The target was an HTH crp-type domain-containing protein.

Target sequence: MLDALSFKIHWFSLLLQVMGTQSVEGRLGILLLGLGTAYGAETEDGLLIRYTFTQSDLAKMIGVSRQWVNNALGQFQKKGALSIVKGRFLIRNKKILKESLGPVD

Starting minibinder sequence: SELLALAAPVDLAAEVVDYIDLSDPKVKKKAMKVAKQMKKQLKKLEKEEGDDMSEEEKQAAKKMRKKLDAIVKKIKSN

The predicted pose of the binder on its target:
């Protein structure tokens, strides 16, 4: 039932390893982009990730503490990259998420 | 299907490849390894489906192959 998610997370994890020692924001940015490609639905307000993921789930996926995920999500929300709507992540601006990955313009 | 499940990882790879520091030889080597692993996984899944692949699966495999070839080309050119 959840084998498809585990399969995708495996590949997302390998891509995180390729990116190297990224900041928590960078790792979370990659994860959110990946979840958007897998489960995103276009809306008037952005790309809605249709499933709920807890901060603990995200922390496990990127290998950091829940507190670091909470702080990084807060930064993305402050920057306007992301909103949380009824427990689901709405990606409002992919460019801001991608800025956390590095200085490639 | 498991073949269709590979599409999102391939899409993510295509979306982030320009942000990978390919000037670092360790990063370049890891990036190539992962890209080749994805190509191998696609080939394995195509073989497992064989003649039973749906038109949706055939189209997805073609699209993923094109993206993976482009990713490999970008990695090699840096």

All structures and outcomes below were computed with a structural model, and although plausible, none was verified by measurement.

## Mutant 1

E15D/Q41N was predicted to bind far worse than the starting design, which remained the working design. Binder Glu15, in helix 1, had formed salt bridges with target Lys94 and Lys98, while Gln41, in helix 2, had rested against target Trp11. Both mutations kept the functional group but shortened the side chain. Reduced reach may have mattered, but the mutant could not be placed reliably on the target, so its contacts were unknown.

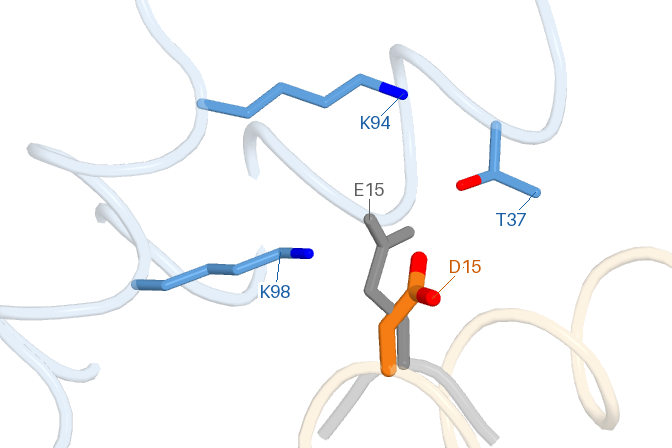
E15D with target Thr37, Lys94 and Lys98, showing the old side chain in gray, the new one in orange and target residues in blue. Each close-up shows one of several predicted models, with close polar atoms joined by dashes; only those that persist from model to model count as bonds in the text.

## Mutant 2

E15M/V16L/V27I was a poorer predicted binder than the working design. It removed the charge facing target Lys94 and Lys98 and enlarged two binder valines: Val16, which had contacted target Leu101, and Val27 in helix 2, which had grazed target Val18. No dependable complex emerged to show why the added hydrophobic bulk failed to help.

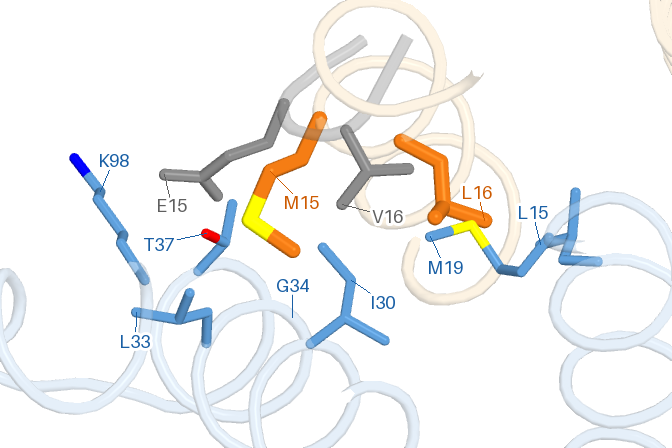
E15M/V16L with target Leu15, Met19, Ile30, Leu33 and Lys98.

## Mutant 3

By the model, A5K/E15K/I20F was far less likely to bind. Binder Ala5 had lain against target Phe7, and Ile20, in the loop after helix 1, against target Val18 and Met19. The binder's new Lys15 might have been repelled by target Lys94 and Lys98, or the phenylalanine might have crowded the loop, but the binding mode was too uncertain to tell.

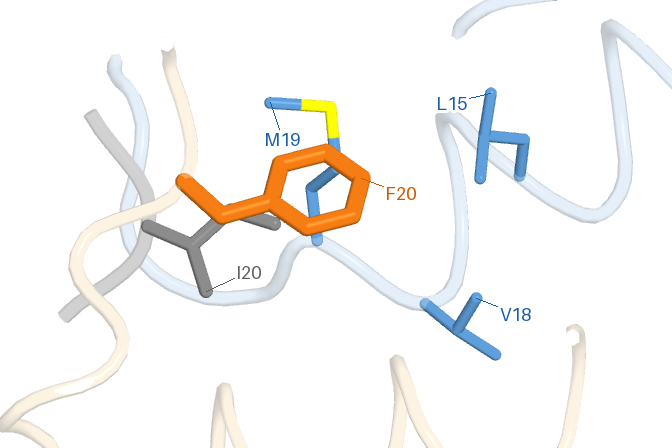
I20F with target Leu15, Val18 and Met19.

## Mutant 4

L6H/K30Y was predicted to be highly damaging. Binder Leu6, early in helix 1, had nestled against target Phe7 and Trp11, and binder Lys30 had contacted target Val18 from helix 2. The more polar histidine plausibly suited the aromatic patch less well, although the new contacts were unresolved and the tyrosine could have contributed.

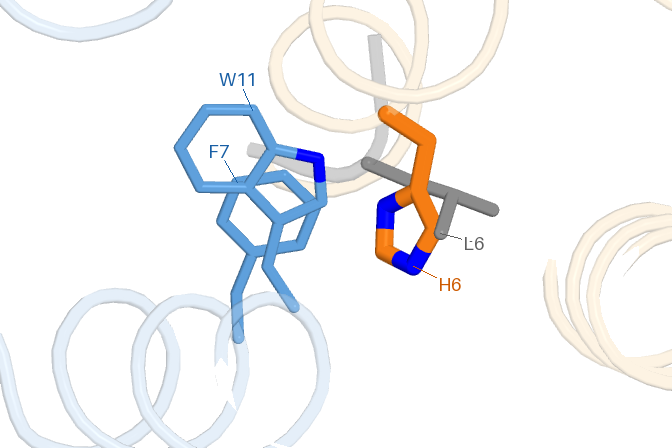
L6H with target Phe7 and Trp11.

## Mutant 5

L6H/I20R was a much poorer predicted binder, with no well-defined position on the target. Histidine again replaced the leucine facing target Phe7 and Trp11, while arginine brought a charge to the loop position facing target Val18 and Met19. Both mutations made hydrophobic contact sites more polar. The repeated loss cast suspicion on L6H without isolating it.

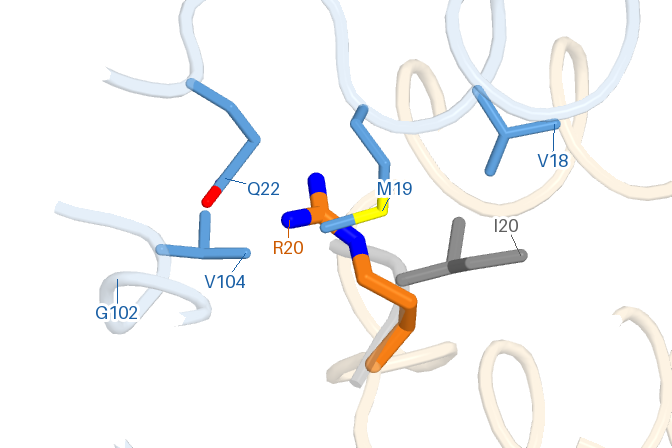
I20R with target Val18, Met19, Gln22 and Val104.

## Mutant 6

P9A/E15G was predicted to be tolerated, leaving binding about the same, and was not carried forward. Binder Pro9 had touched target Lys8, Trp11 and Phe12, whereas alanine retained only Trp11. Binder Gly15 lost the salt bridges and merely brushed target Gly34 and Thr37.

The binder also shifted: its Ala8 lost contact with target Thr37 and Ala38, including a backbone hydrogen bond to Thr37, while its Val16 reached target Ile30 and its Tyr19 reached target Leu33. These hydrophobic gains may have offset the losses, and the salt bridges appeared dispensable in this arrangement.

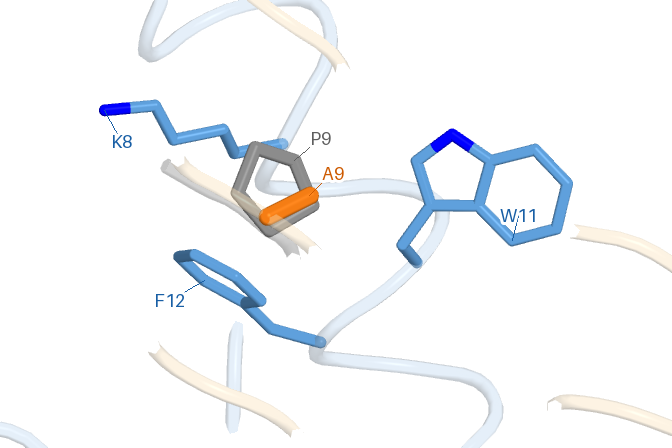
P9A with target Lys8, Trp11 and Phe12, the old binder being laid onto the new pose.

## Mutant 7

P9H/A31L was predicted to bind far worse. Histidine replaced the compact proline beside target Lys8, Trp11 and Phe12, and leucine replaced a helix 2 alanine that had only skimmed target Val18. Either larger side chain might have held the helices away from the target, but there was no trustworthy structure to confirm this.

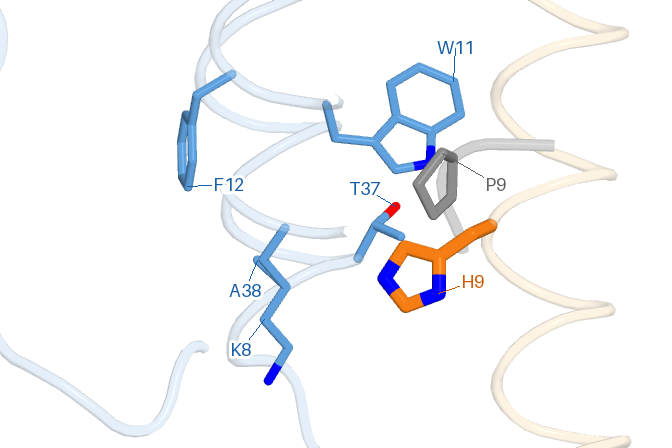
P9H with target Lys8, Trp11, Phe12, Thr37 and Ala38.

## Mutant 8

A8T/D11E/Y19L made binding much less likely, by the model, and left the binder's placement uncertain. Binder Ala8 had fitted against target Lys8, Thr37 and Ala38, with its backbone hydrogen-bonded to Thr37. Binder Asp11 had also touched target Thr37, and binder Tyr19 had lain against target Lys98 and Leu101. Crowding by the branched threonine and loss of the aromatic ring were both possible causes.

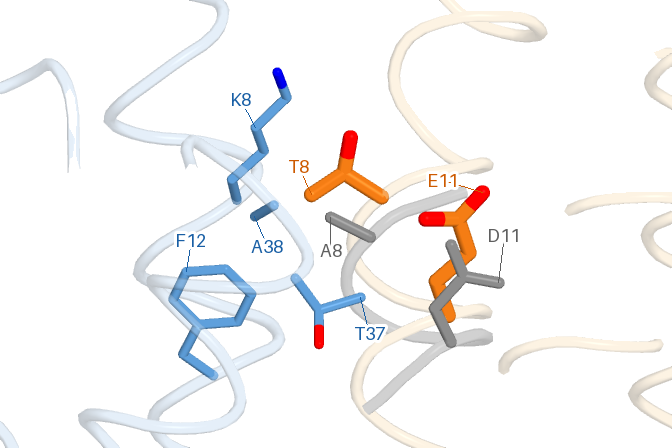
A8T/D11E with target Lys8, Phe12, Thr37 and Ala38.

## Mutant 9

D18G/Y19D/V27T was predicted to bind worse. At binder position 19, aspartate kept neither of tyrosine's contacts with target Lys98 and Leu101. Binder position 18 still had no steady partner, and Thr27 grazed target Val18 as valine had. Elsewhere, binder Leu12 exchanged target Leu33 for Ile30, binder Val16 left target Leu101, and the hydrogen bond to target Thr37 disappeared. Lost packing at the end of helix 1 was a likely cause, though glycine may also have loosened that helix.

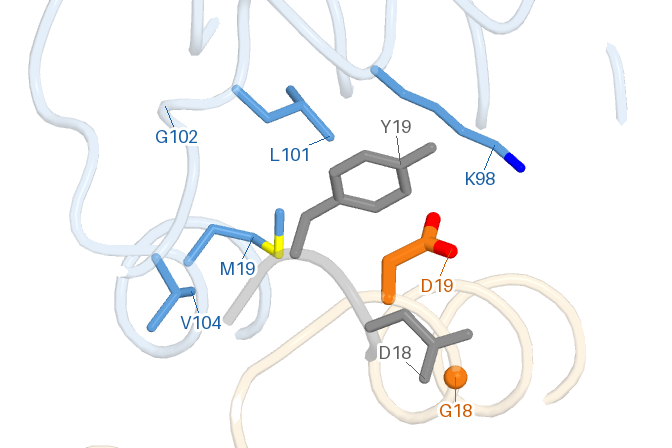
D18G/Y19D with target Met19, Lys98, Leu101 and Val104.

## Mutant 10

L6F/D24N was predicted to bind better and became the working design. Like leucine, binder Phe6 contacted target Phe7 and Trp11, while loop position 24 had no steady target contact before or after. Binder Lys30 gained target Gln17, and binder Met38 lost target Leu15. A broad, nonpolar ring plausibly matched the target's aromatic pair better, although its effect was not separated from that of D24N.

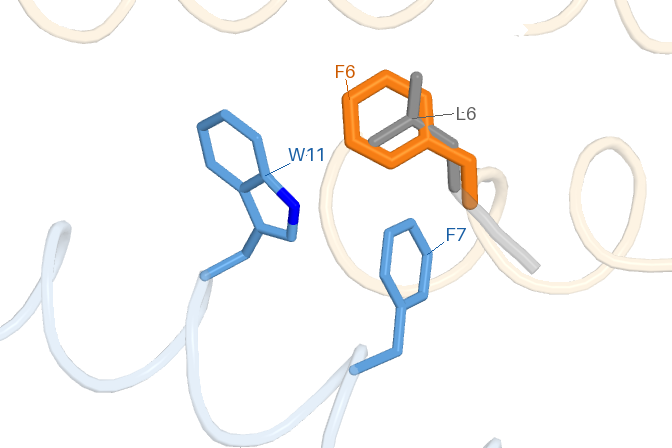
L6F with target Phe7 and Trp11.

## Mutant 11

Against the new working design, F6L/A8S/L12V was a far poorer predicted binder. It reversed L6F, added a hydroxyl at the close approach to target Thr37 and Ala38, and shortened binder Leu12, which had reached target Phe12, Leu15, Leu33 and Gly34. Valine may have underfilled that hydrophobic site, but no reliable complex was obtained, and any of the mutations could have contributed.

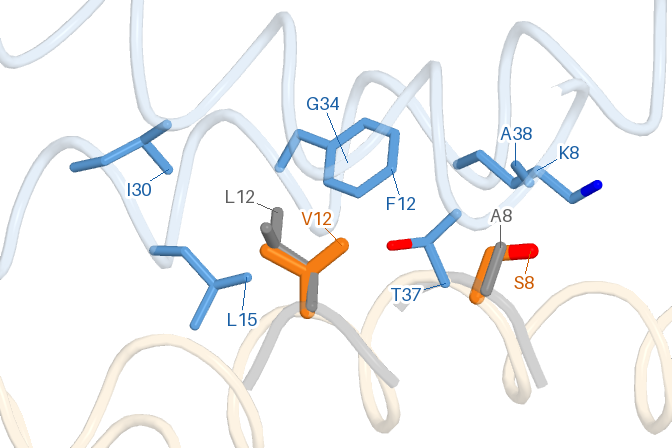
A8S/L12V with target Lys8, Phe12, Leu15, Ile30, Gly34 and Thr37.

## Mutant 12

A5Y/L12N was predicted to be severely damaging. Tyrosine added considerable bulk where binder Ala5 had met target Phe7, and asparagine put an amide where leucine had faced target Phe12, Leu15 and Leu33. Burying a polar group without hydrogen-bond partners is generally costly and could explain the loss, though the mutant's contacts remained undetermined.

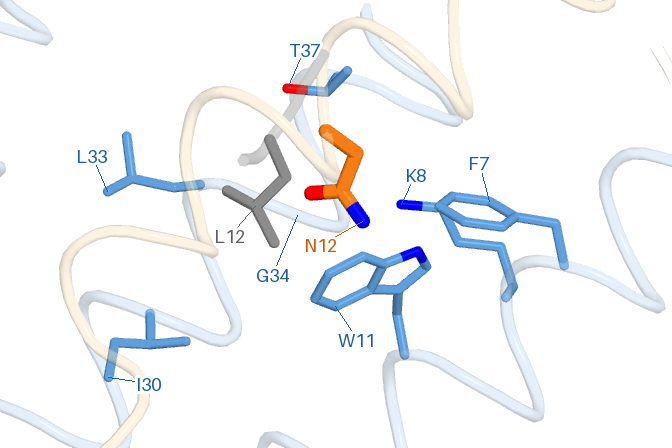
L12N with target Trp11, Ile30, Leu33, Gly34 and Thr37.

## Mutant 13

By the model, F6E/E15R was far less likely to bind. It put a negative charge at the position facing target Phe7 and Trp11, and a positive one where glutamate had paired with target Lys94 and Lys98. Both seemed chemically mismatched to their surroundings, an inference drawn from the working design because the mutant had no credible docked arrangement.

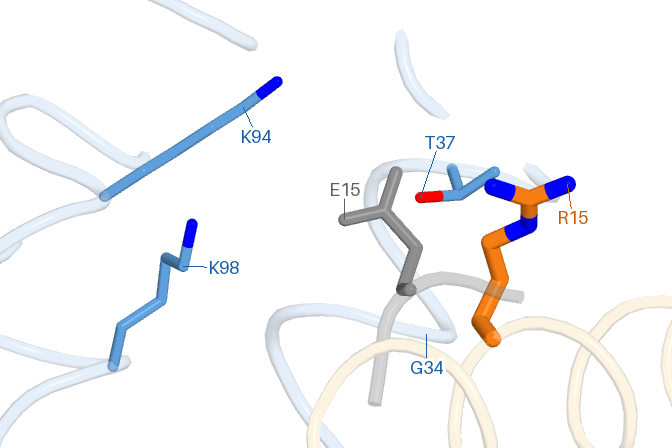
E15R with target Gly34, Thr37, Lys94 and Lys98.

## Mutant 14

E2Q/K30F/Q41K was predicted to bind much worse and could not be positioned with confidence. Binder Glu2 had only brushed target Phe7. In helix 2, Lys30 had contacted target Gln17 and Val18, and Gln41 had contacted target Trp11. A rigid ring in place of the flexible lysine, or a new charge beside the tryptophan, might have disturbed this helix's fit, but the contacts did not settle the cause.

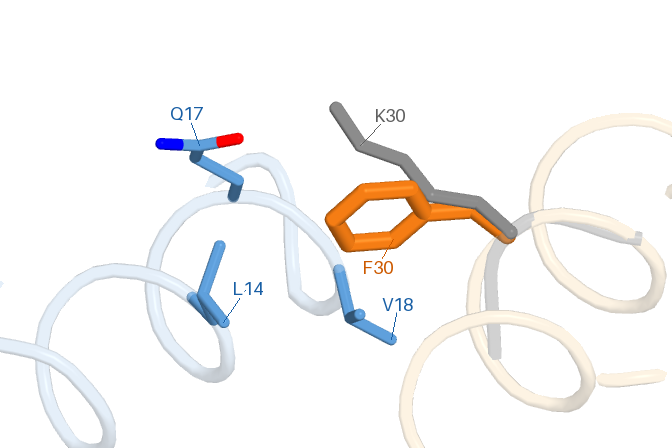
K30F with target Leu14, Gln17 and Val18, the mutant being laid onto the earlier design's pose.

## Mutant 15

A8N/E15Q was a far poorer predicted binder, and its interface was unresolved. Glutamine removed the charge paired with target Lys94 and Lys98, although mutant 6 had tolerated losing those salt bridges. That pointed tentatively to asparagine, which may have been too large for the space binder Ala8 had occupied among target Lys8, Thr37 and Ala38.

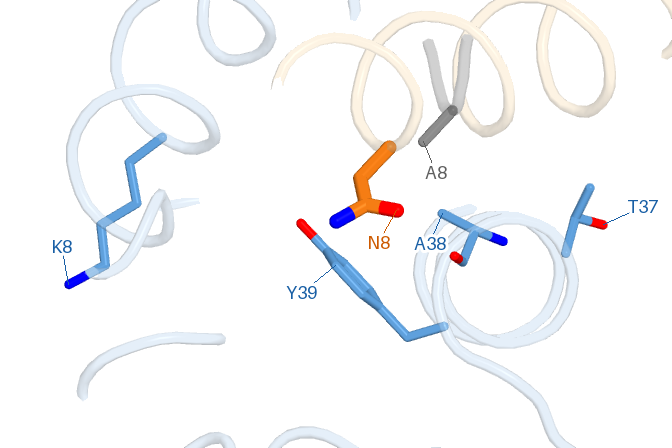
A8N with target Lys8, Thr37, Ala38 and Tyr39.

## Mutant 16

L12F/A13F was predicted to be damaging. The binder's Phe12 kept target Phe12, Leu15 and Gly34 and traded Leu33 for Leu31 and Leu35, while its Phe13 touched only target Leu15, as alanine had. Binder Ala8 and Pro9 both lost target Lys8, and the hydrogen bond to target Thr37 was gone. The rings thus seemed to fit at the expense of the preceding helical turn.

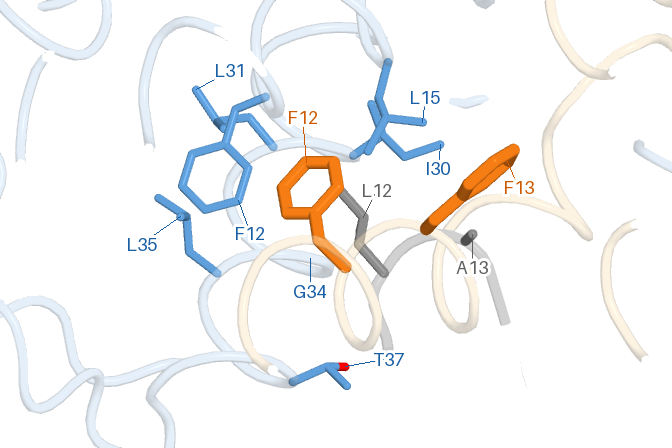
L12F/A13F with target Phe12, Leu15, Leu31, Gly34 and Leu35.

## Mutant 17

E2M/V27T was a better predicted binder and replaced the working design. Binder Met2 settled against target Phe7, which glutamate had scarcely reached, whereas position 27 stayed in marginal contact with target Val18. Binder Gln41 also gained target Phe7, while binder Ala8 and Val34 lost target Lys8 and Leu14, respectively. Fuller coverage of the target's Phe7 ring was the likelier explanation, but a contribution from V27T could not be excluded.

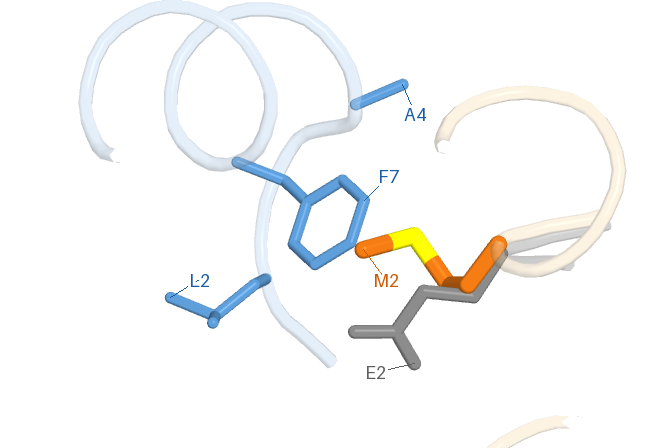
E2M with target Leu2, Ala4 and Phe7.

## Mutant 18

E15I/I20A/D21N was predicted to be advantageous and was carried forward. Binder Ile15 gave up the salt bridges to target Lys94 and Lys98 for a hydrophobic contact with target Ile30. In the binder's loop, Ala20 kept only a light touch on target Val18 and Met19, while Asn21 reached target Val104, where aspartate had made no steady contact.

Binder Met2 gained target Asp3 and Ala4, and binder Ala8 moved from target Thr37 and Ala38 to Phe12, losing its hydrogen bond. As in mutant 6, helix 1 appeared to compensate for lost polar interactions with new packing, though no single mutation could be credited.

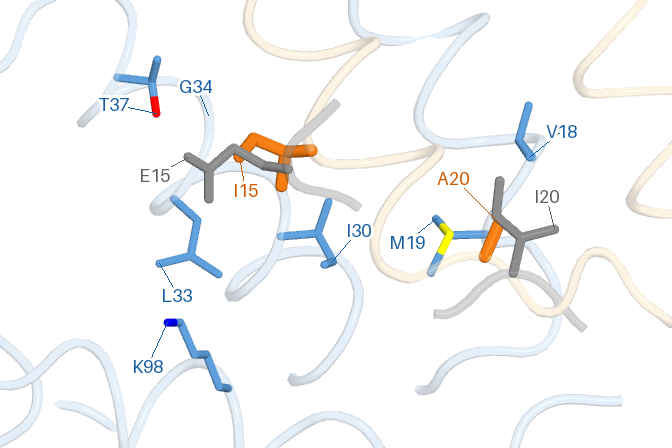
E15I/I20A with target Val18, Met19, Ile30, Leu33 and Lys98.

## Final design and target preferences

The best design overall was mutant 18, which carried E2M/L6F/E15I/I20A/D21N/D24N/V27T relative to the start. It was predicted to bind far better than the starting design, with a confidently modelled interface.

Final sequence: SMLLAFAAPVDLAAIVVDYANLSNPKTKKKAMKVAKQMKKQLKKLEKEEGDDMSEEEKQAAKKMRKKLDAIVKKIKSN

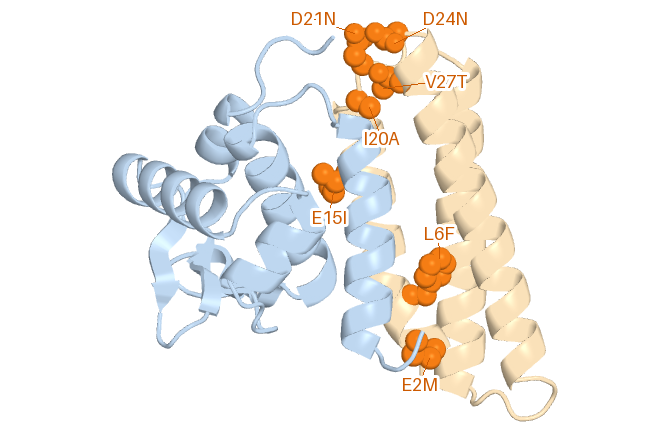
The whole final complex, with the target in pale blue, the binder in pale orange and side chains that differ from the start as orange spheres.

The predictions favored a largely hydrophobic face along binder helix 1. At one end, Met2 and Ala5 covered target Phe7, and aromatic Phe6 spanned target Phe7 and Trp11. In the middle, the binder's compact Ala8, Pro9 and Ala13 surrounded its Leu12, which reached target Phe12, Leu15, Ile30 and Leu31. Further along, aliphatic Ile15 met target Ile30, Val16 met target Leu15, Val18 and Met19, and the Tyr19 ring lay against target Ile30, Leu33, Lys98 and Leu101. The binder's loop added Asn21 against target Val104, while its helix 2 set Gln37, Met38 and Gln41 against target Trp11, and Val34 and Met38 against target Leu15.

Because mutations always came in combination, preferences at single positions remained inferences. The predictions disfavored binders with polar or charged residues at position 6, larger residues at 5, 8, 9 or 13, a shorter, polar or aromatic replacement for Leu12, or no ring at 19. Mutants altering binder Lys30 or Gln41, or placing a positive charge at 15, also fared poorly. The starting salt bridges and backbone hydrogen bond appeared expendable when helix 1 gained enough nonpolar packing in return.